# Fitting a minibinder to a Natrialbaceae polyketide cyclase family protein

This site asks a binder to cover exposed hydrophobic side chains while satisfying the charges and backbone groups around them, which otherwise pair with water. The target is a Natrialbaceae protein of the polyketide cyclase / dehydrase and lipid transport family, and the binder is a helical minibinder of 63 residues. All structures and binding effects described here are computed, not measured.

Target sequence: MREIELSYTVEPPAEQLRERLTPRSILEYADVYEVRACEPTDDGAEATVAIDGSEMTVQFSALEDGYEYRFVDGEMFAERYSRLTVEDGEETRVTATARYTFDSIWSFVLDRLGAKTVRRELELTITNLLEDVKRAEANDPPREE

Starting binder: FLLTIPQLRKLYAQLALLYRYKRAVMAKADDSGEDRAEAEAELRIGEGIMRFASDYIEAIKAQ

Modelled complex:
């Protein structure tokens, strides 16, 4: 089992980031999933995604400041849990976490080989979210004085 | 490390799946320098392990 945490202080206000965070957009920002379905549930959503033809189900639960989500029914992970949150404060902070292990008696080896890749996926998600907000600001900038 | 044929086949399948994921992420990441070199080295290592497993299975099947 490996755990990963990324935290960034960012310029856009938390509201601008949060309004772009949906279960579908999170998976699209990760930029490595084919989103085949995404249906709402009582407390979030359930999506079906694929990486190079390998399907997984992702179960989202809404948080006050973001989402937590779990990958299930896939062949790759015995467990993959993630959180993506945007906190208000003196500065906006975006935090992404993941906890994962592969579905294998070799998990000790495979988890190590996957660690940088999972980190890179989280970095892509945050980067693409920020780029999308910056693009929207260029078209409809915040109120100025 | 001597492994049974079923263990080698499972390792091969799991590495193949892991490396499809790694390739997908690497294709999208804007890595440079040491980070990209490390990712490429990991891909080469994984390919080598999968080739070894495949060759070893073929050698054992002659027993």

Each round changes the baseline, the best design so far.

## The central helix and its flanking loops

Round 1 makes L18V+Y21Q in the binder's first helix. Leu18 rests against target Phe102 and Leu113, while Tyr21 contacts target Ile51, Met76 and Thr117 and hydrogen-bonds to Glu121. The predicted effect on binding, judged against the baseline, is a reduction. The variant cannot be placed reliably, so its contacts are unknown. Both side chains shrink and may leave gaps, but neither can be singled out.

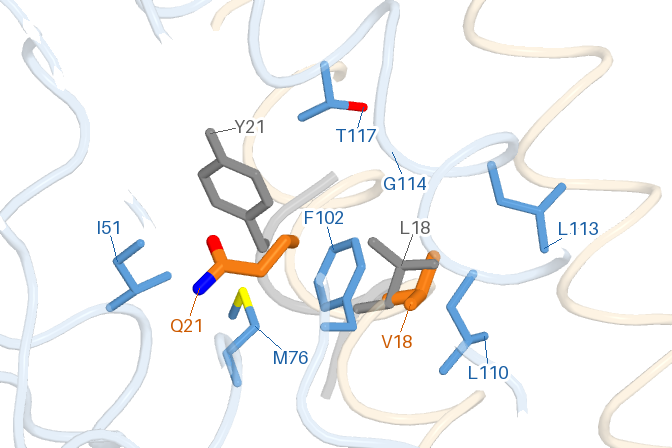
L18V+Y21Q is laid onto the earlier pose near target Ile51, Met76, Phe102 and Leu113, with old side chains gray, new ones orange and target residues blue. In every panel, a dashed line is a polar contact in that particular model; the text counts only contacts that most of the models share.

Round 2 makes L3D in the binder's opening loop, where leucine touches target Trp106. With L3D, the binder is predicted to hold the target about as firmly, and the baseline stays. Asp3 finds no lasting partner, but binder Gln7 meets target Ile105, and binder Lys10 hydrogen-bonds to the backbone of target Asp103. These gains may offset the loss.

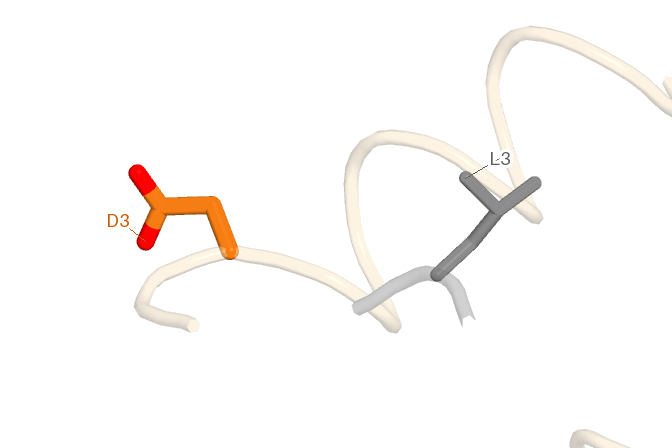
L3D is shown with the old binder laid onto the new pose and no target residue close enough to draw.

Round 3 makes R20F+D31N. Binder Arg20, in the first helix, forms a salt bridge with target Asp52, and binder Asp31, in the loop between the helices, forms one with target Arg120. Relative to the baseline, the pair weakens the modelled association. No dependable pose emerges, though removing both charge pairs is a plausible cause.

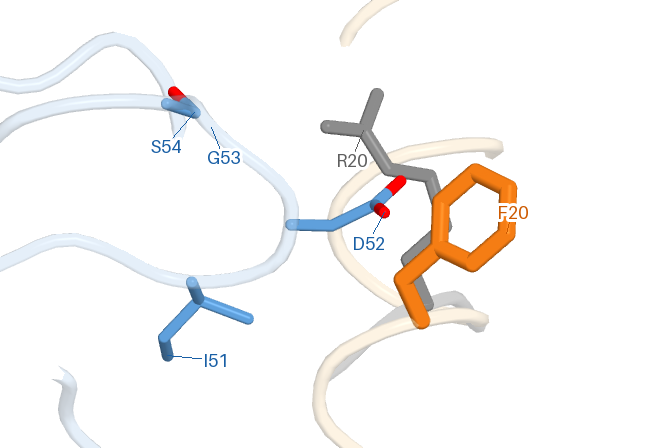
R20F is shown beside target Ile51, Asp52, Gly53 and Ser54.

Round 4 makes L3Y, again replacing the leucine beside target Trp106. In the prediction, L3Y appears highly beneficial to binding, and it joins the baseline. Tyr3 lies against target Ile105 and Trp106 and hydrogen-bonds to the tryptophan, while binder Gln7 and Leu11 also reach Ile105. A broad ring with a polar tip probably suits this target loop.

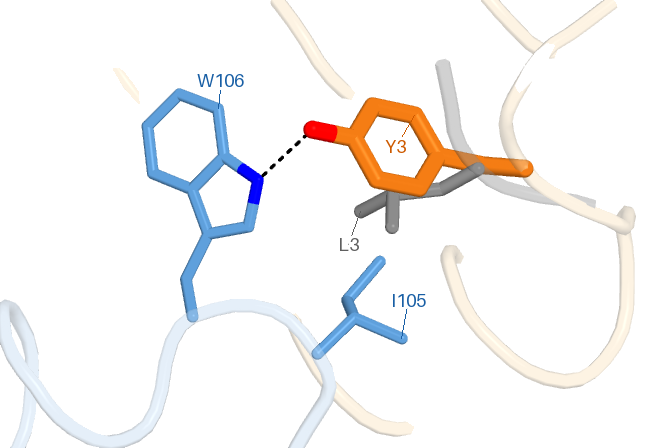
L3Y is shown near target Ile105 and Trp106, with the old binder laid onto the new pose.

## Along the target's helix and neighbouring loops

Round 5 makes Y21F+V25L. Binder Tyr21 sits among target Ile51, Met76, Phe77 and Thr117 and hydrogen-bonds to Arg80 and Glu121. One turn along, binder Val25 touches target Val32, Thr117 and Arg120. The double substitution reduces predicted affinity. Phe21 keeps the packing and adds target Val32 but loses the hydrogen bonds, and Leu25 extends to target Glu121. The missing hydroxyl, the added bulk or both could be responsible.

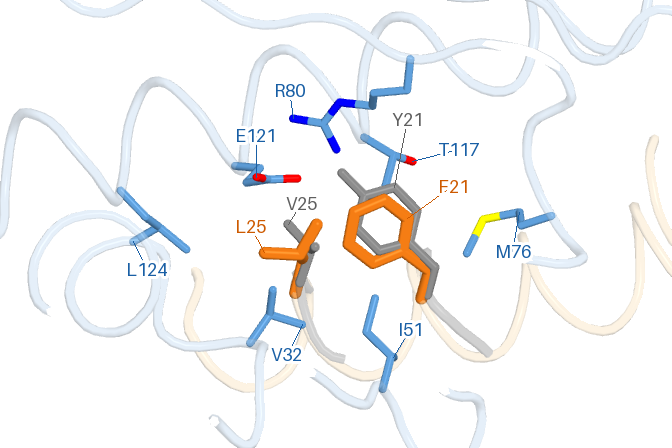
Y21F+V25L is shown among target Val32, Ile51, Met76, Arg80, Thr117 and Glu121.

Round 6 makes L15P, midway along the first helix, where leucine contacts target Leu110. Set against the baseline, the variant's computed binding is far inferior, and its placement is uncertain. Proline lacks the amide hydrogen that a helix needs, so it probably distorts the main binding surface.

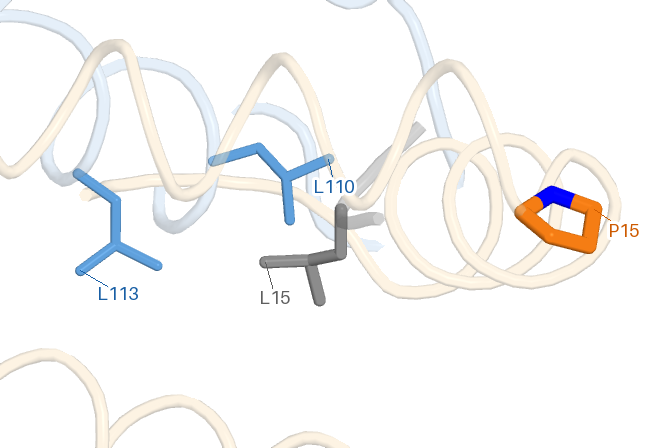
L15P is laid onto the earlier pose beside target Leu110 and Leu113.

Round 7 makes E42R in the binder's second helix, where glutamate leans on target Leu113. The expected effect is a reduction in binding. Arg42 only grazes that leucine, so poorer packing may contribute, as may a positive charge near target Lys116.

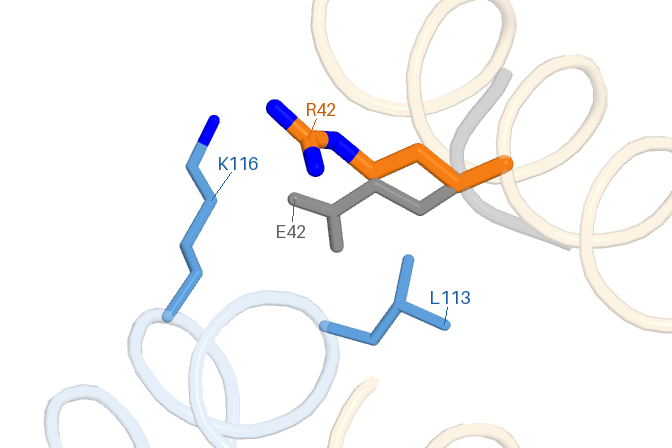
E42R is shown near target Leu113 and Lys116.

Round 8 makes Y3M, replacing the tyrosine that touches target Ile105 and hydrogen-bonds to Trp106. With Y3M, the binder is predicted to hold the target far less firmly. Met3 touches both residues without the hydrogen bond, and other contacts lapse, including that of binder Leu11 with target Ile105. Hydrophobic contact alone seems a poor substitute for tyrosine's ring and hydroxyl.

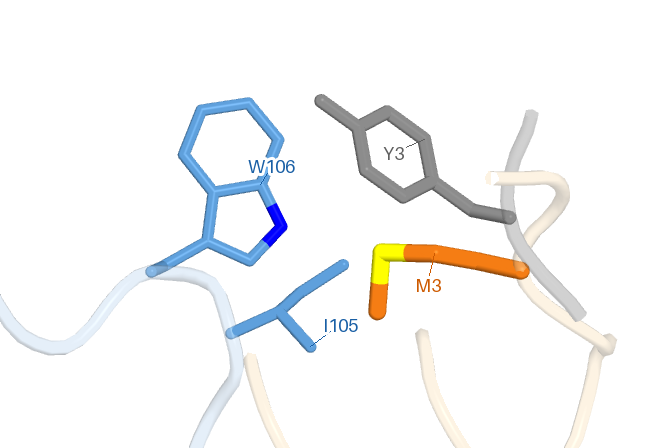
Y3M is shown against target Ile105 and Trp106.

## The edges of the first helix

Round 9 makes L17G, where the binder's leucine meets target Glu75 and Met76. Relative to the baseline, L17G greatly strengthens the predicted association, and it is carried forward with L3Y. Gly17 scarcely reaches Met76, while binder Lys10 gains a salt bridge to target Asp103 and contact with Ser104. Binder Tyr3 keeps its hydrogen bond to target Trp106 but loses the packing. Glycine usually destabilizes helices, but removing bulk may let this one settle better. The contacts explain the size of the gain only partly.

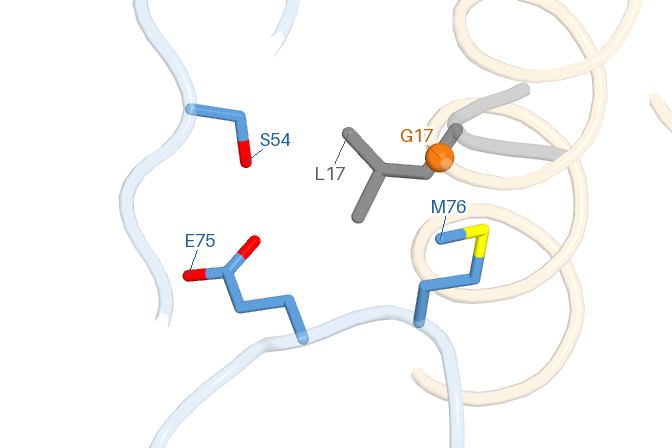
L17G is shown near target Ser54, Glu75 and Met76.

Round 10 makes A24W, where the binder's alanine touches target Val32. As modelled, A24W appears detrimental to binding. Trp24 lies against target Ile51 and Asp52 instead, and binder Leu11 loses target Ser104. The indole probably cannot fit where the methyl group sits.

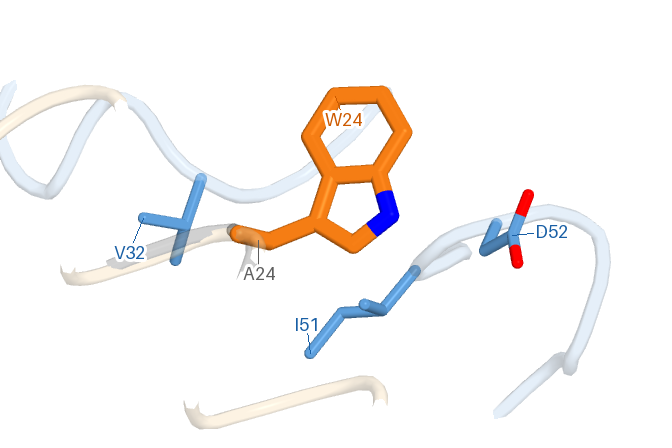
A24W is shown beside target Val32, Ile51 and Asp52.

Round 11 makes A24S at the same contact with target Val32. This substitution sharply reduces predicted affinity. Ser24 still touches the valine, but binder Lys10 loses target Asp103 and Ser104. A hydroxyl may be costly to bury here, and together with tryptophan this suggests a preference for a small nonpolar residue.

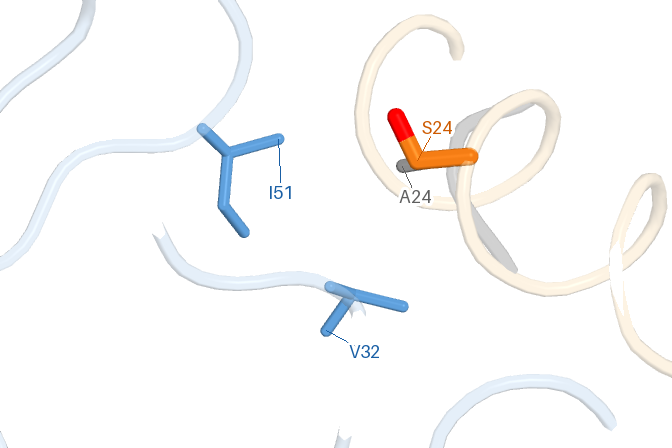
A24S is shown beside target Val32 and Ile51.

Round 12 makes L8Q+K10N. Binder Leu8 only brushes target Ile105, whereas Lys10 contacts target Ser104 and pairs with Asp103. Compared with the baseline, the variant's computed binding is far inferior. Neither new residue keeps a steady contact, and binder Gln7 and Leu11 lose target Ile105, although binder Arg23 gains a salt bridge to target Asp52. A looser grip on the target loop is a likely reason, but the changes are not tested separately.

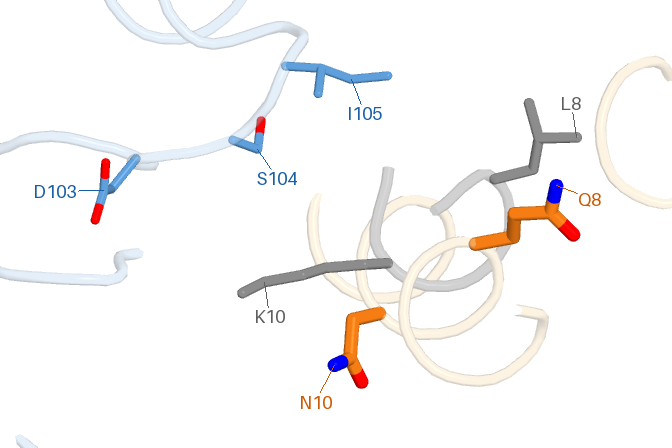
L8Q+K10N is shown near target Asp103, Ser104 and Ile105.

## The middle of the site and its charged rim

Round 13 makes K22R. This first-helix lysine hydrogen-bonds to target Thr117 and the backbone of Leu113. Judged against the baseline, the predicted effect is a large reduction in binding. Arg22 hardly reaches either partner, and the salt bridge from binder Asp31 to target Arg120 disappears. Since charge is conserved, the fit of lysine's compact amine probably matters.

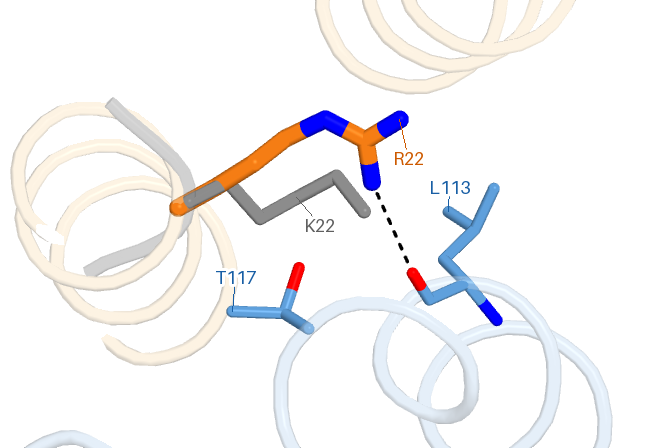
K22R is shown with target Leu113 and Thr117.

Round 14 makes L15A+D31M. Binder Leu15 contacts target Leu110, and binder Asp31 pairs with target Arg120. With both changes, the binder is expected to hold the target more firmly, and both enter the baseline. Ala15 only skims Leu110, which binder Leu18 now contacts and Leu11 leaves. Met31 lies along Arg120, binder Glu38 gains contact with target Lys116, and binder Asp35 loses its salt bridges to both. New packing and alanine's helical preference may outweigh the lost charge pairs, though neither change can be credited alone.

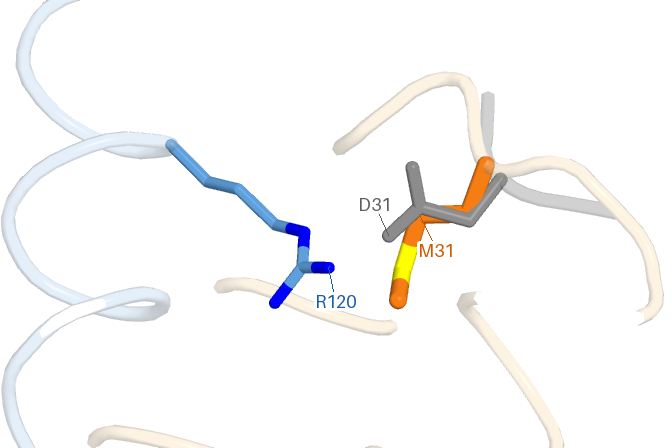
D31M is shown beside target Arg120.

Round 15 makes Q14M+L18I. Binder Gln14 hydrogen-bonds to target Met76, Asp103 and Ser104, while Leu18 touches target Phe102, Leu110, Leu113 and Gly114. Relative to the baseline, the pair weakens the computed association. Met14 contacts target Phe102, Ser104 and Leu110 without hydrogen bonds, and Ile18 trades target Gly114 for Met76. The lost polar network is a plausible cost, but isoleucine's branching may also contribute.

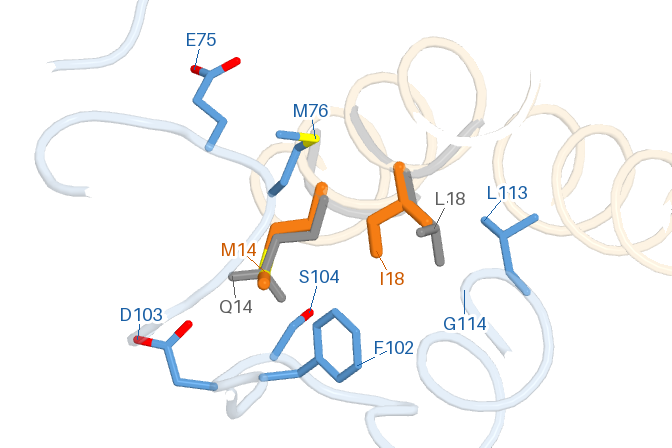
Q14M+L18I is shown among target Met76, Phe102, Asp103, Ser104 and Leu113.

Round 16 makes Y21F alone. The binder's tyrosine fills a pocket lined by target Ile51, Met76, Phe77, Thr117 and Val118 and hydrogen-bonds to Arg80 and Glu121. Y21F appears roughly inconsequential for predicted binding, so the baseline keeps tyrosine. Phe21 preserves the packing without the hydrogen bonds, suggesting that the ring does most of the work. This points toward V25L as the liability in round 5, although the baseline has since changed.

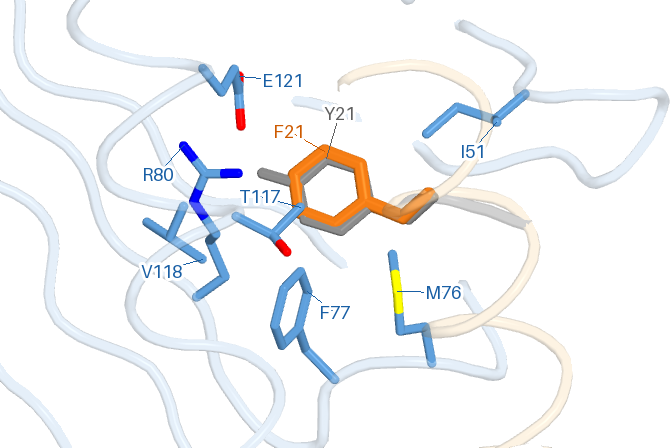
Y21F is shown among target Ile51, Met76, Phe77, Arg80, Val118 and Glu121.

## The interface as a whole

The best design carries L3Y+L15A+L17G+D31M. It is predicted to bind far better than the start, with a confidently modelled interface.

Its sequence is: FLYTIPQLRKLYAQAAGLYRYKRAVMAKADMSGEDRAEAEAELRIGEGIMRFASDYIEAIKAQ

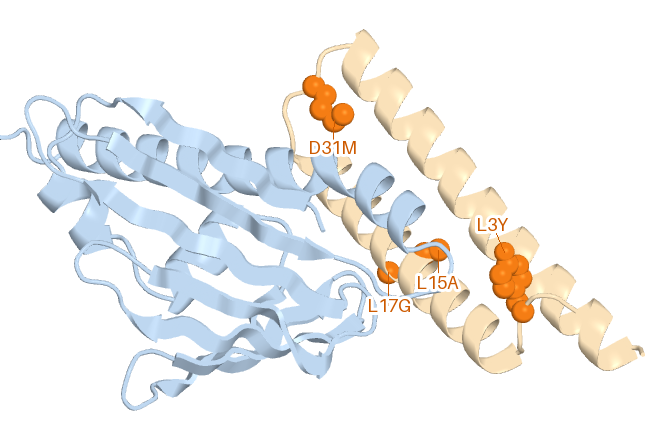
The final complex is shown with the target pale blue, the binder pale orange and side chains that differ from the start as orange spheres.

The predictions favor a first helix with a hydrophobic center: binder Leu18 against target Phe102 and Leu113, an aromatic ring at position 21, and compact Ala24 and Val25 against target Val32. Around it they favor specific polar partners: binder Tyr3 for target Trp106, binder Lys22 for target Leu113 and Thr117, and probably binder Lys10 and Gln14 for target Asp103 and Ser104. Glycine is preferred to leucine at binder position 17, while Ala15 and Met31 are supported only as a pair.

In the binder, the predictions disfavor proline within the first helix, a bulky or polar residue at 24, and arginine at 22 or 42. Paired changes also counsel against shrinking 18 and 21 together or removing the charges at both 20 and 31.